The target is iron-regulated protein A from Bacteroidota.

Target sequence: MKLKITMLGLALTAIAFTGCKKDDDETTTTTTVTNEKVVLDFADYIAHYAYSDLAGETTDLYTKIAAFNAAPDDTKLQACKDSWKASRLVWEKTESFLFGPVATDNIDPRIDTWPVNFNDLEIILANGQPFTASYIDGLDDALKGFHPIEYLLFGQDGDKTAAQFTPRQFEYLEALALNLKTLTGDLATGWDPQNNSSYYHEFQSAGNGSANYPTLLSAYEEMVNAMAGICDEVANRKISEPFVAQNPELEESPFAKNSITDFTNNIRGVEAVYLGNIGNDAAGLEDIVRKHNLSLDSNIKTKINNAKTALGNITVPFGEAIFSQPIQVQNAIDAINELKTVLETDLMDFVQLHVD

Starting minibinder: ELKLGVFPSLEDAVDAAHKLFPEVGRDDIERALRGNVEAAAELLEDYVYQVLLFPSGSAIARAQKGKYELLLVFRPDGSVVAIEPRNKYYR

Computed backbone of the complex, before any changes:
């Protein structure tokens, strides 16, 4: 069964506790949500939840890759491809909050660098070097993480079969998957409430002893800046670089043909942080905005939906769309930049006015 | 300032690259933009942090100096696209 039990298990545990608070949360938010609760709930129900989920997904990916390597067939390869996409879905949402361990430990480029360095990848495959954990972790970022794994699983044209794997490709693939699992496990540890030195505690203590967040406002500013930051990256790097260059080889997920899904999940991550809902219904920025400025709340939601709609109007793989759907690609850039602008101006001004 | 990655002339592309890397001579920039990714990587050696070759025969070089970043895309037909990434392409 391909149903993701880890998501169900985590959600069921959180839902059991939120069942008691369901009576008061989203339906009564105007009077019960404090400025502090948004920060507490971000650490607990957004960052901790999402990185735990990501670590579970990349563990599943590693397990499926190990099983595929042990007894290769196209059914097991398809399970690896599906697990890769499931892991991407969670990672893309977490890009809406690229602060803390993901930034300070430089994990983002170590797991999510593209384009793949094909020449050096072929040299690595041709050589007999053992794929130790330290060797893989020491590779240039374009030779490890999600996108070299994507290349090995899907192939150049997305149609790779189990029979096309060499023994060396099996070894590299498994070692890469272990590195990805390890690094995403470190992200989960970095936001684990059971880890006394985790970033979870630094964020939750904003304005109350945090070295990184001397005021509650500084935590809000970090959240809003991160939301605007992923919008900027999607519109002005991920979409614009291959589009302006007219070069599909600059595309983020070309092998799986997953780039439009990646971009859409980045925007869903922004939505999740705003709403306070990535897998569980919690307090979000929305609850504070709705106390003071319903027009701003409506505009943010409109810009989020416009961005998702504009991405949905791209109806072919992104690498093709930069040639065949240039109007739709430009509309997506424009819609995401409109969302970015509302976040970095109106929402930022709002939190600076209303959060002490 | 919005900067597009495609310029109407080689002179305009040289002007844009020189603005980003003013200590690199204009003649050297022009030679790199007329040449290939290896020539660009040699010229911008201290600032280049990525050089990639693609199966199509295209190639890229990424260079960074402080807050300034330049992406050079070398097409198989010998043409070059110069892009100033991030907010520089936003309107």
């Amino acid at each position: 069964m391909k149903l993701k039990i880890t998501m169900l298990g985590l959600a069921l545990t959180a839902i059991a506790f939120t069942g008691c608070k369901k009576d008061d949360d989203e339906t009564t938010t105007t009077t019960t949500v404090t400025n502090e609760k948004v920060v507490l709930d971000f650490a607990d129900y957004i960052a901790h939840y999402a990185y735990s989920d990501l670590a579970g997904e990349t563990t599943d990916l590693y397990t499926k890759i190990a099983a595929f390597n042990a007894a290769p067939d196209d059914t097991k390869l398809q399970a690896c491809k599906d697990s890769w996409k499931a892991s991407r879905l969670v990672w893309e949402k977490t890009e809406s909050f690229l602060f803390g361990p993901v930034a300070t430990d430089n994990i983002d480029p170590r797991i999510d660098t593209w384009p793949v360095n094909f020449n050096d990848l072929e040299i690595i495959l041709a050589n007999g070097q053992p794929f130790t954990a330290s060797y893989i972790d020491g590779l240039d970022d374009a030779l490890k993480g999600f996108h070299p794994i994507e290349y090995l699983l899907f192939g150049q044209d997305g149609d790779k079969t189990a029979a096309q794997f060499t023994p060396r490709q099996f070894e590299y693939l498994e070692a890469l998957a272990l590195n990805l699992k390890t690094l995403t496990g470190d992200l989960a540890t970095g936001w684990d409430p059971q880890n006394n030195s985790s970033y979870y505690h630094e964020f939750q203590s904003a304005g109350n002893g945090s070295a990184n967040y001397p005021t509650l406002l500084s935590a809000y500013e970090e959240m809003v800046n991160a939301m605007a930051g992923i919008c900027d990256e999607v519109a002005n790097r991920k979409i614009s670089e291959p589009f302006v260059a007219q070069n599909p080889e600059l595309e983020e997920s070309p092998f799986a043909k997953n780039s439009i899904t990646d971009f859409t999940n980045n925007i869903r991550g922004v939505e999740a942080v705003y709403l306070g809902n990535i897998g569980n219904d919690a307090a979000g920025l929305e609850d504070i905005v709705r106390k003071h400025n319903l027009s701003l709340d409506s505009n943010i939601k409109t810009k989020i939906n416009n961005a998702k709609t504009a991405l949905g109007n791209i109806t072919v793989p992104f690498g093709e769309a930069i040639f065949s759907q240039p109007i739709q690609v430009q509309n997506a850039i424009d819609a995401i930049n409109e969302l970015k602008t509302v976040l970095e101006t109106d929402l930022m001004d709002f939190v600076q006015l209303h959060v002490d | 300032e919005l900067k597009l990655g495609v310029f109407p002339s080689l002179e305009d592309a040289v002007d844009a690259a020189h603005k980003l890397f003013p200590e690199v001579g204009r003649d050297d920039i022009e030679r790199a933009l007329r040449g290939n990714v290896e020539a660009a990587a040699e010229l911008l050696e201290d600032y280049v942090y990525q050089v990639l070759l693609f199966p199509s025969g295209s190639a890229i070089a990424r260079a960074q100096k402080g807050k300034y970043e330049l992406l050079l895309v070398f097409r198989p037909d010998g043409s070059v696209v110069a892009i100033e990434p991030r907010n520089k392409y936003y309107r």

Every structure and binding outcome described here comes from a model's prediction, and none has been measured.

The first mutant changes R to H at position 62, on the binder's second strand. R62 forms a salt bridge with target E241, while lying close to the like charge of target R237. If I had to sum up the prediction in a word, it would be worse, and by a wide margin. The model can no longer place the binder with confidence. Histidine is shorter and mostly uncharged, so it probably cannot replace the pairing with E241. The starting design remains the reference.

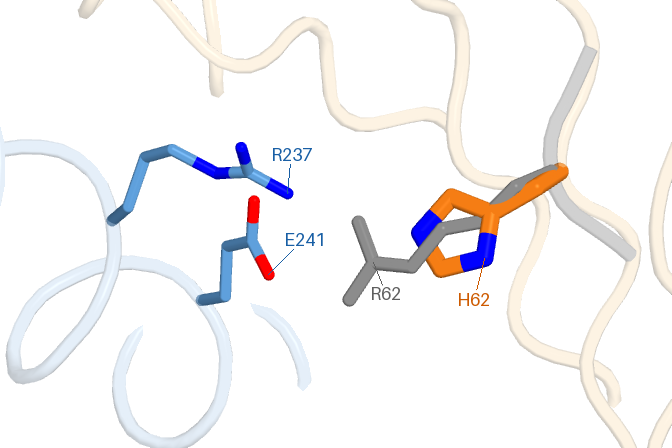
R to H at binder position 62 beside target R237 and E241, with the old side chain in gray, the new one in orange and target residues in blue. Only one of the repeated predictions is pictured each time, with dashes for its possible hydrogen bonds; the text goes by what most predictions agree on, which may be fewer bonds.

Next comes A to V at position 16, in the binder's first helix, where the alanine has no consistent contact with the target. The model says this substitution strengthens the interface. The valine makes no lasting contact either, so the contacts do not explain the gain, though a larger nonpolar group might improve the binder's own packing. This mutant becomes the reference.

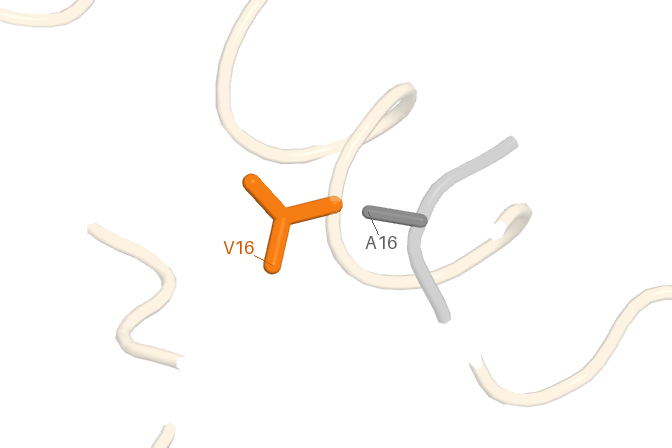
A to V at binder position 16, with no target residue near enough to draw.

F to H at position 54 alters the first strand, where the phenyl ring rests against target P115, F118, E249 and L250. Per the model, this probably lowers affinity sharply. No reliable binding arrangement emerges. Histidine keeps a flat ring but is smaller and more polar, which seems a poor match for a patch made largely of proline, phenylalanine and leucine. F54 stays.

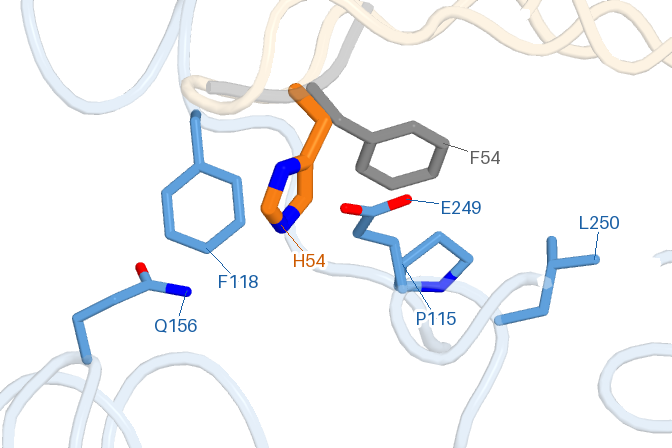
F to H at binder position 54, with target P115, F118, Q156, E249 and L250.

On the third strand, L to N at position 71 replaces a leucine that lies against target E241. In a word, the predicted result is worse, and greatly so. The asparagine hydrogen bonds to E241, but the binder shifts, its V73 meeting target L250 and its I83 leaving target A245. I suspect nonpolar cover is worth more here than a hydrogen bond, which an amide could just as well make with water. The leucine is retained.

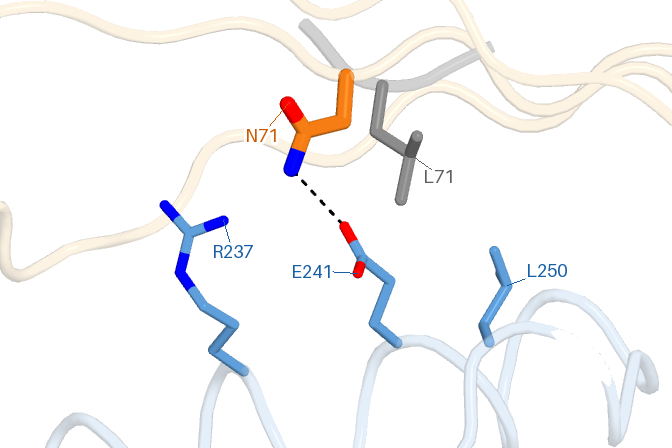
L to N at binder position 71, with target R237, E241 and L250.

The same exchange, L to N at position 53, falls on a first-strand residue touching target N119. The model has the interface holding up about as well as before. The asparagine only grazes N119, and binder F54 loses its contact with target L250, at no evident cost. Position 53 appears to contribute little, and the reference is unchanged.

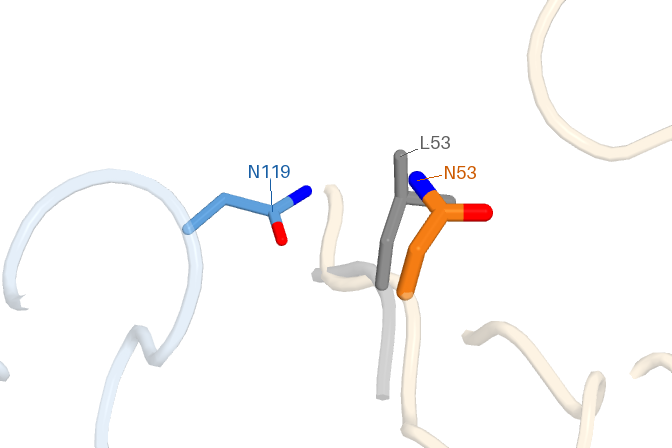
L to N at binder position 53, next to target N119.

R to K at position 75, on the third strand, replaces an arginine that hydrogen bonds to the backbone of target A245. Predicted affinity is probably unaltered. Lysine keeps the charge but only brushes A245, which suggests that this hydrogen bond is dispensable. The reference keeps its arginine.

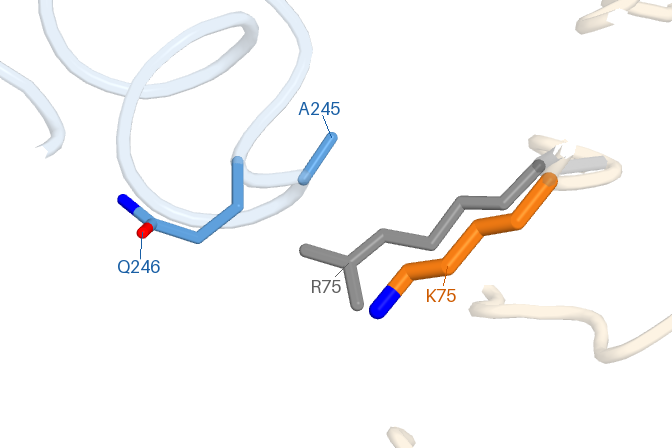
R to K at binder position 75, near target A245 and Q246.

The following mutant combines F to H at position 54 with S to L at position 58. F54 covers the target patch around P115 and L250, while S58, on the second strand, hydrogen bonds to target N247 and E249. My summary of the prediction is far worse. The model finds no convincing way to seat the binder. The histidine did that much harm alone, so all we learn about L58 is that it offers no rescue. Both are dropped.

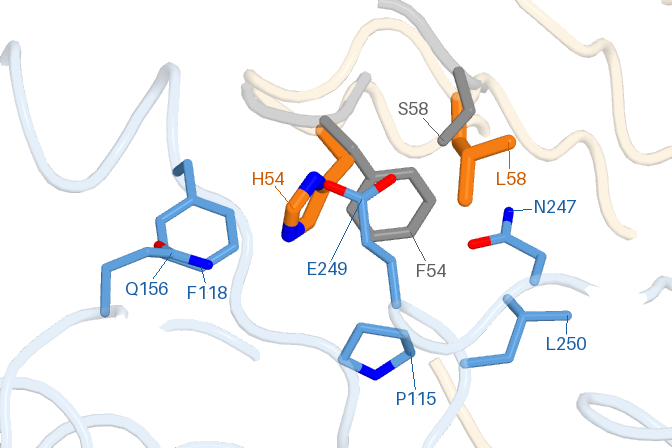
F to H at binder position 54 and S to L at 58, overlaid on the reference pose with target P115, F118, N247, E249 and L250.

Another pair is F to V at position 54 and N to H at position 87. The phenylalanine sits on that same patch, and N87, in a binder loop, leans on target R237. The model says the pair severely weakens the interface, and the binder's placement becomes uncertain. Valine is nonpolar but may be too short to span the patch, although the histidine could share the blame. Neither is kept.

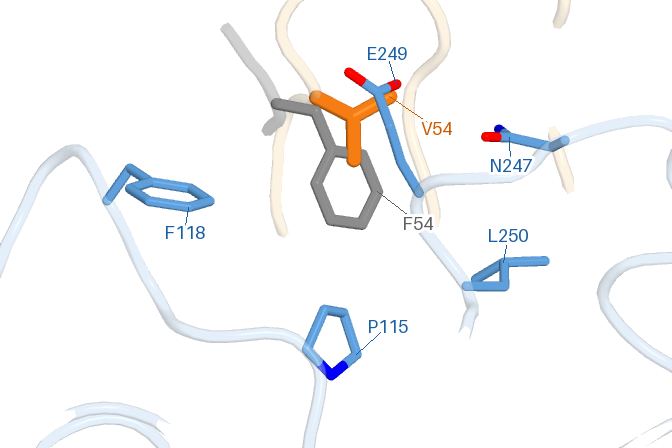
F to V at binder position 54, with target P115, F118, N247, E249 and L250.

Y to E at position 90 affects the binder's C-terminal loop, where the tyrosine skims target E233. According to the model, affinity probably stays about the same. The glutamate makes no persistent contact, so it may simply sit in solvent, clear of the target's acidic residues. The reference stands.

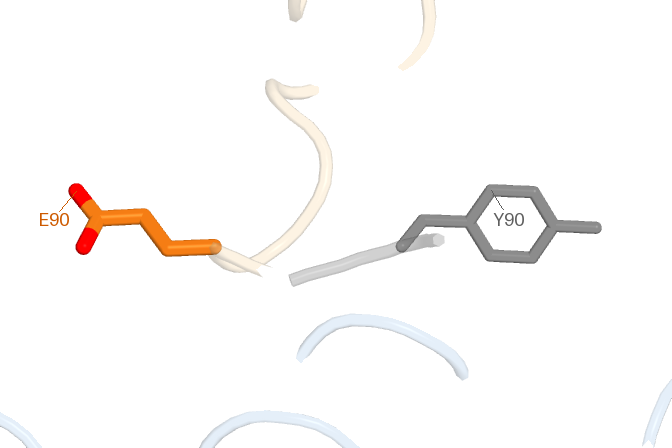
Y to E at binder position 90, with the reference binder overlaid on the new pose and no target residue close enough to draw.

Two first-strand substitutions come together next, Y to F at position 49 and F to K at position 54. Y49 has only a glancing contact with target R237, and F54 lies across target P115, F118, E249 and L250. The short verdict on this prediction is much worse. Again the model cannot settle on a complex. Although lysine could in principle pair with E249, a charge on this mostly nonpolar patch is the likelier culprit, with the caveat that F49 is not tested alone. Both are discarded.

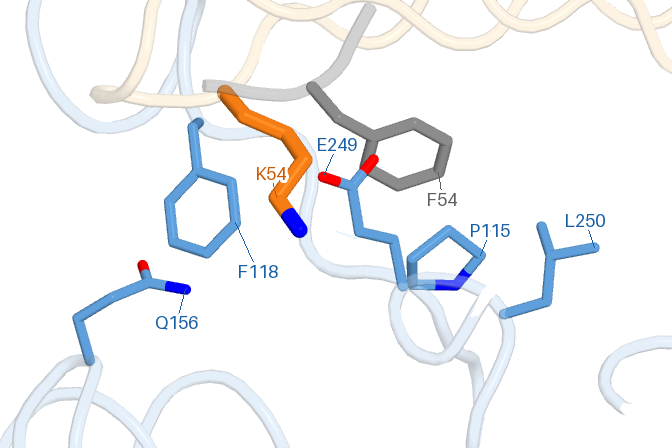
F to K at binder position 54, with target P115, F118, Q156, E249 and L250.

R to L at position 62 changes the arginine that pairs with target E241 near target R237. The model reports a far weaker interface. The leucine finds no steady partner and the binder moves. Its Y89 reaches target P115, but its F54 leaves target L250, and its S56 and S58 lose their hydrogen bonds to target E249. Taken with the histidine result, this suggests that the salt bridge holds the binder in register and outweighs any repulsion from R237. R62 stays.

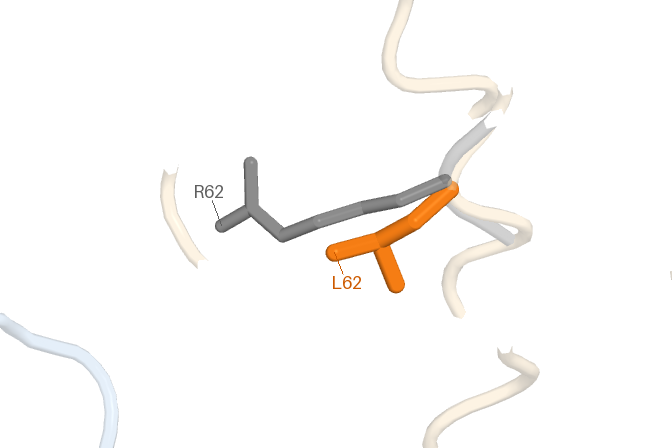
R to L at binder position 62, with the reference binder overlaid on the new pose and no target residue within drawing range.

On the fourth strand, P to H at position 85 replaces a proline in slight contact with target R237 and E241. Per the model, this probably boosts affinity. The histidine rests against both residues and hydrogen bonds to E241 and to the backbone of target N236. Elsewhere, binder V73 gains contact with target L250 as binder I83 loses target A245. A ring with polar nitrogens plausibly suits this charged stretch of helix, offering both surface and hydrogen bonds. This mutant, carrying V16 and H85, is now the reference.

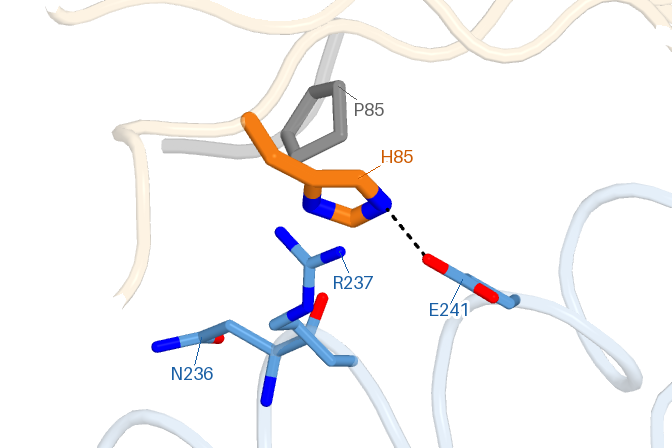
P to H at binder position 85, with target N236, R237 and E241.

Back on the first strand, L to N at position 52 changes a leucine nestled against target P115 and N117. In one word, the forecast is worse. The asparagine hydrogen bonds to the backbone of P115, and binder I60 also comes against that proline, but the leucine's packing is gone. Partly burying an amide here probably costs more than the hydrogen bond returns. L52 is kept.

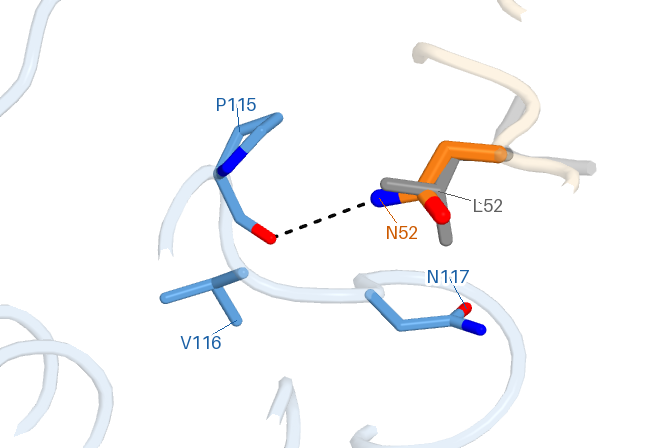
L to N at binder position 52, with target P115, V116 and N117.

L to A at position 52 shortens that same side chain beside target P115 and N117. The model says the interface remains about as strong. Alanine still touches N117, and the binder resettles. Its Q50 hydrogen bonds to the backbone of target W114, its V51 backbone bonds to N117, and its I60 meets P115. In exchange, binder V73 and V81 leave target L250 and A245, and binder K88 loses a salt bridge to target D108. Apparently the binder can adjust to a small nonpolar residue here more easily than to a polar one. The reference does not change.

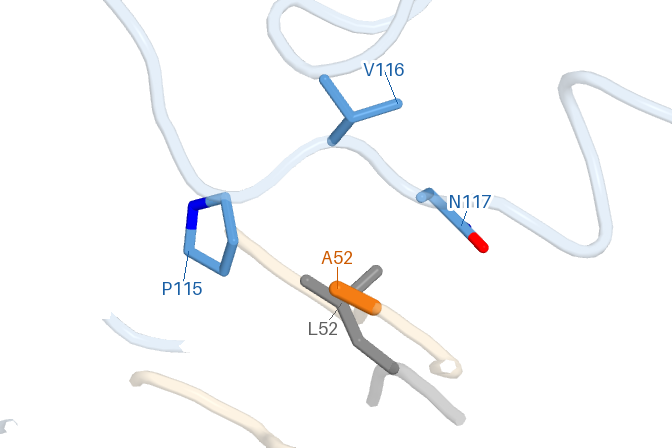
L to A at binder position 52, with target P115, V116 and N117.

L to V at position 53 swaps a residue that, in the current reference, only just reaches target N119. The model expects little or no change in affinity. Valine makes the same marginal contact, while binder E69 ends up near the like charge of target E241. As with asparagine, the position looks permissive, and the leucine stays.

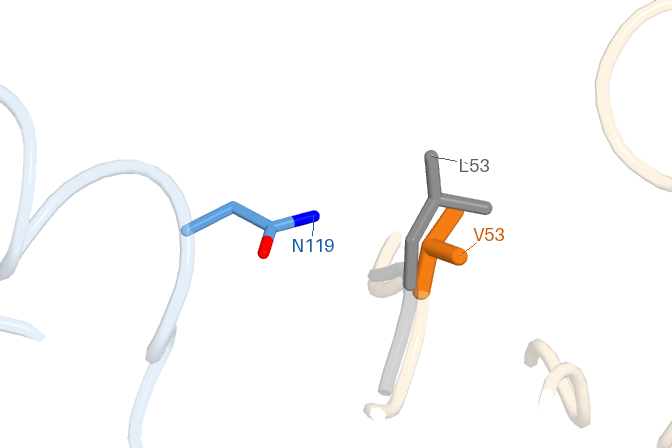
L to V at binder position 53, next to target N119.

L to F at position 71 comes together with V to L at position 81. L71 lies against target E241, and V81, on the fourth strand, against target A245. Summed up in a word, the prediction is better. F71 now spans target E241 and L250, and L81 covers target V244 and A245. Binder L4, F7 and R86 gain contacts with target Q246, A245 and D232, respectively, while binder S58 loses its hydrogen bonds and binder I60 leaves L250. Larger nonpolar side chains probably fill the space along this helical surface more completely, though neither substitution can be credited separately. Both are carried forward.

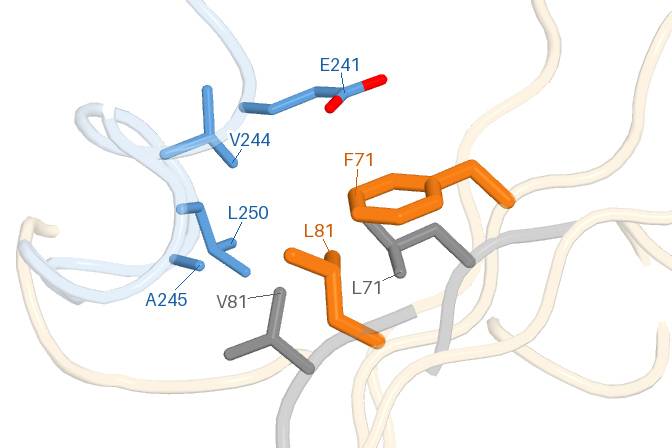
L to F at binder position 71 and V to L at 81, with target E241, V244, A245 and L250.

That mutant is the best design overall, differing from the start by V16, F71, L81 and H85. It is predicted to be far better than the starting minibinder, and the model is confident of its interface.

Final sequence: ELKLGVFPSLEDAVDVAHKLFPEVGRDDIERALRGNVEAAAELLEDYVYQVLLFPSGSAIARAQKGKYELFLVFRPDGSVLAIEHRNKYYR

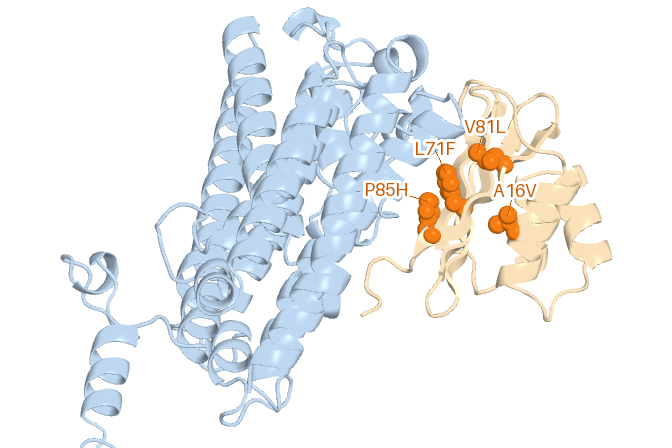
The final complex, with the target in pale blue, the binder in pale orange and the side chains that differ from the start as orange spheres.

For this target, the predictions favor a binder that covers the nonpolar surface at target P115, V244, A245 and L250 while engaging target E241. On the binder, that means phenylalanine at 54, arginine at 62 for the salt bridge, and histidine at 85 for packing and hydrogen bonds around target N236, R237 and E241. Bulky nonpolar residues are favored at 71 and 81, with phenylalanine and leucine tested as a pair. Position 52 accepts leucine or alanine, and valine is preferred at 16 for reasons the interface does not reveal. Positions 53, 75 and 90 tolerate the substitutions tried. The predictions argue against giving up R62 or F54, and against trading nonpolar contact at 52 or 71 for a polar side chain, even one that makes a new hydrogen bond.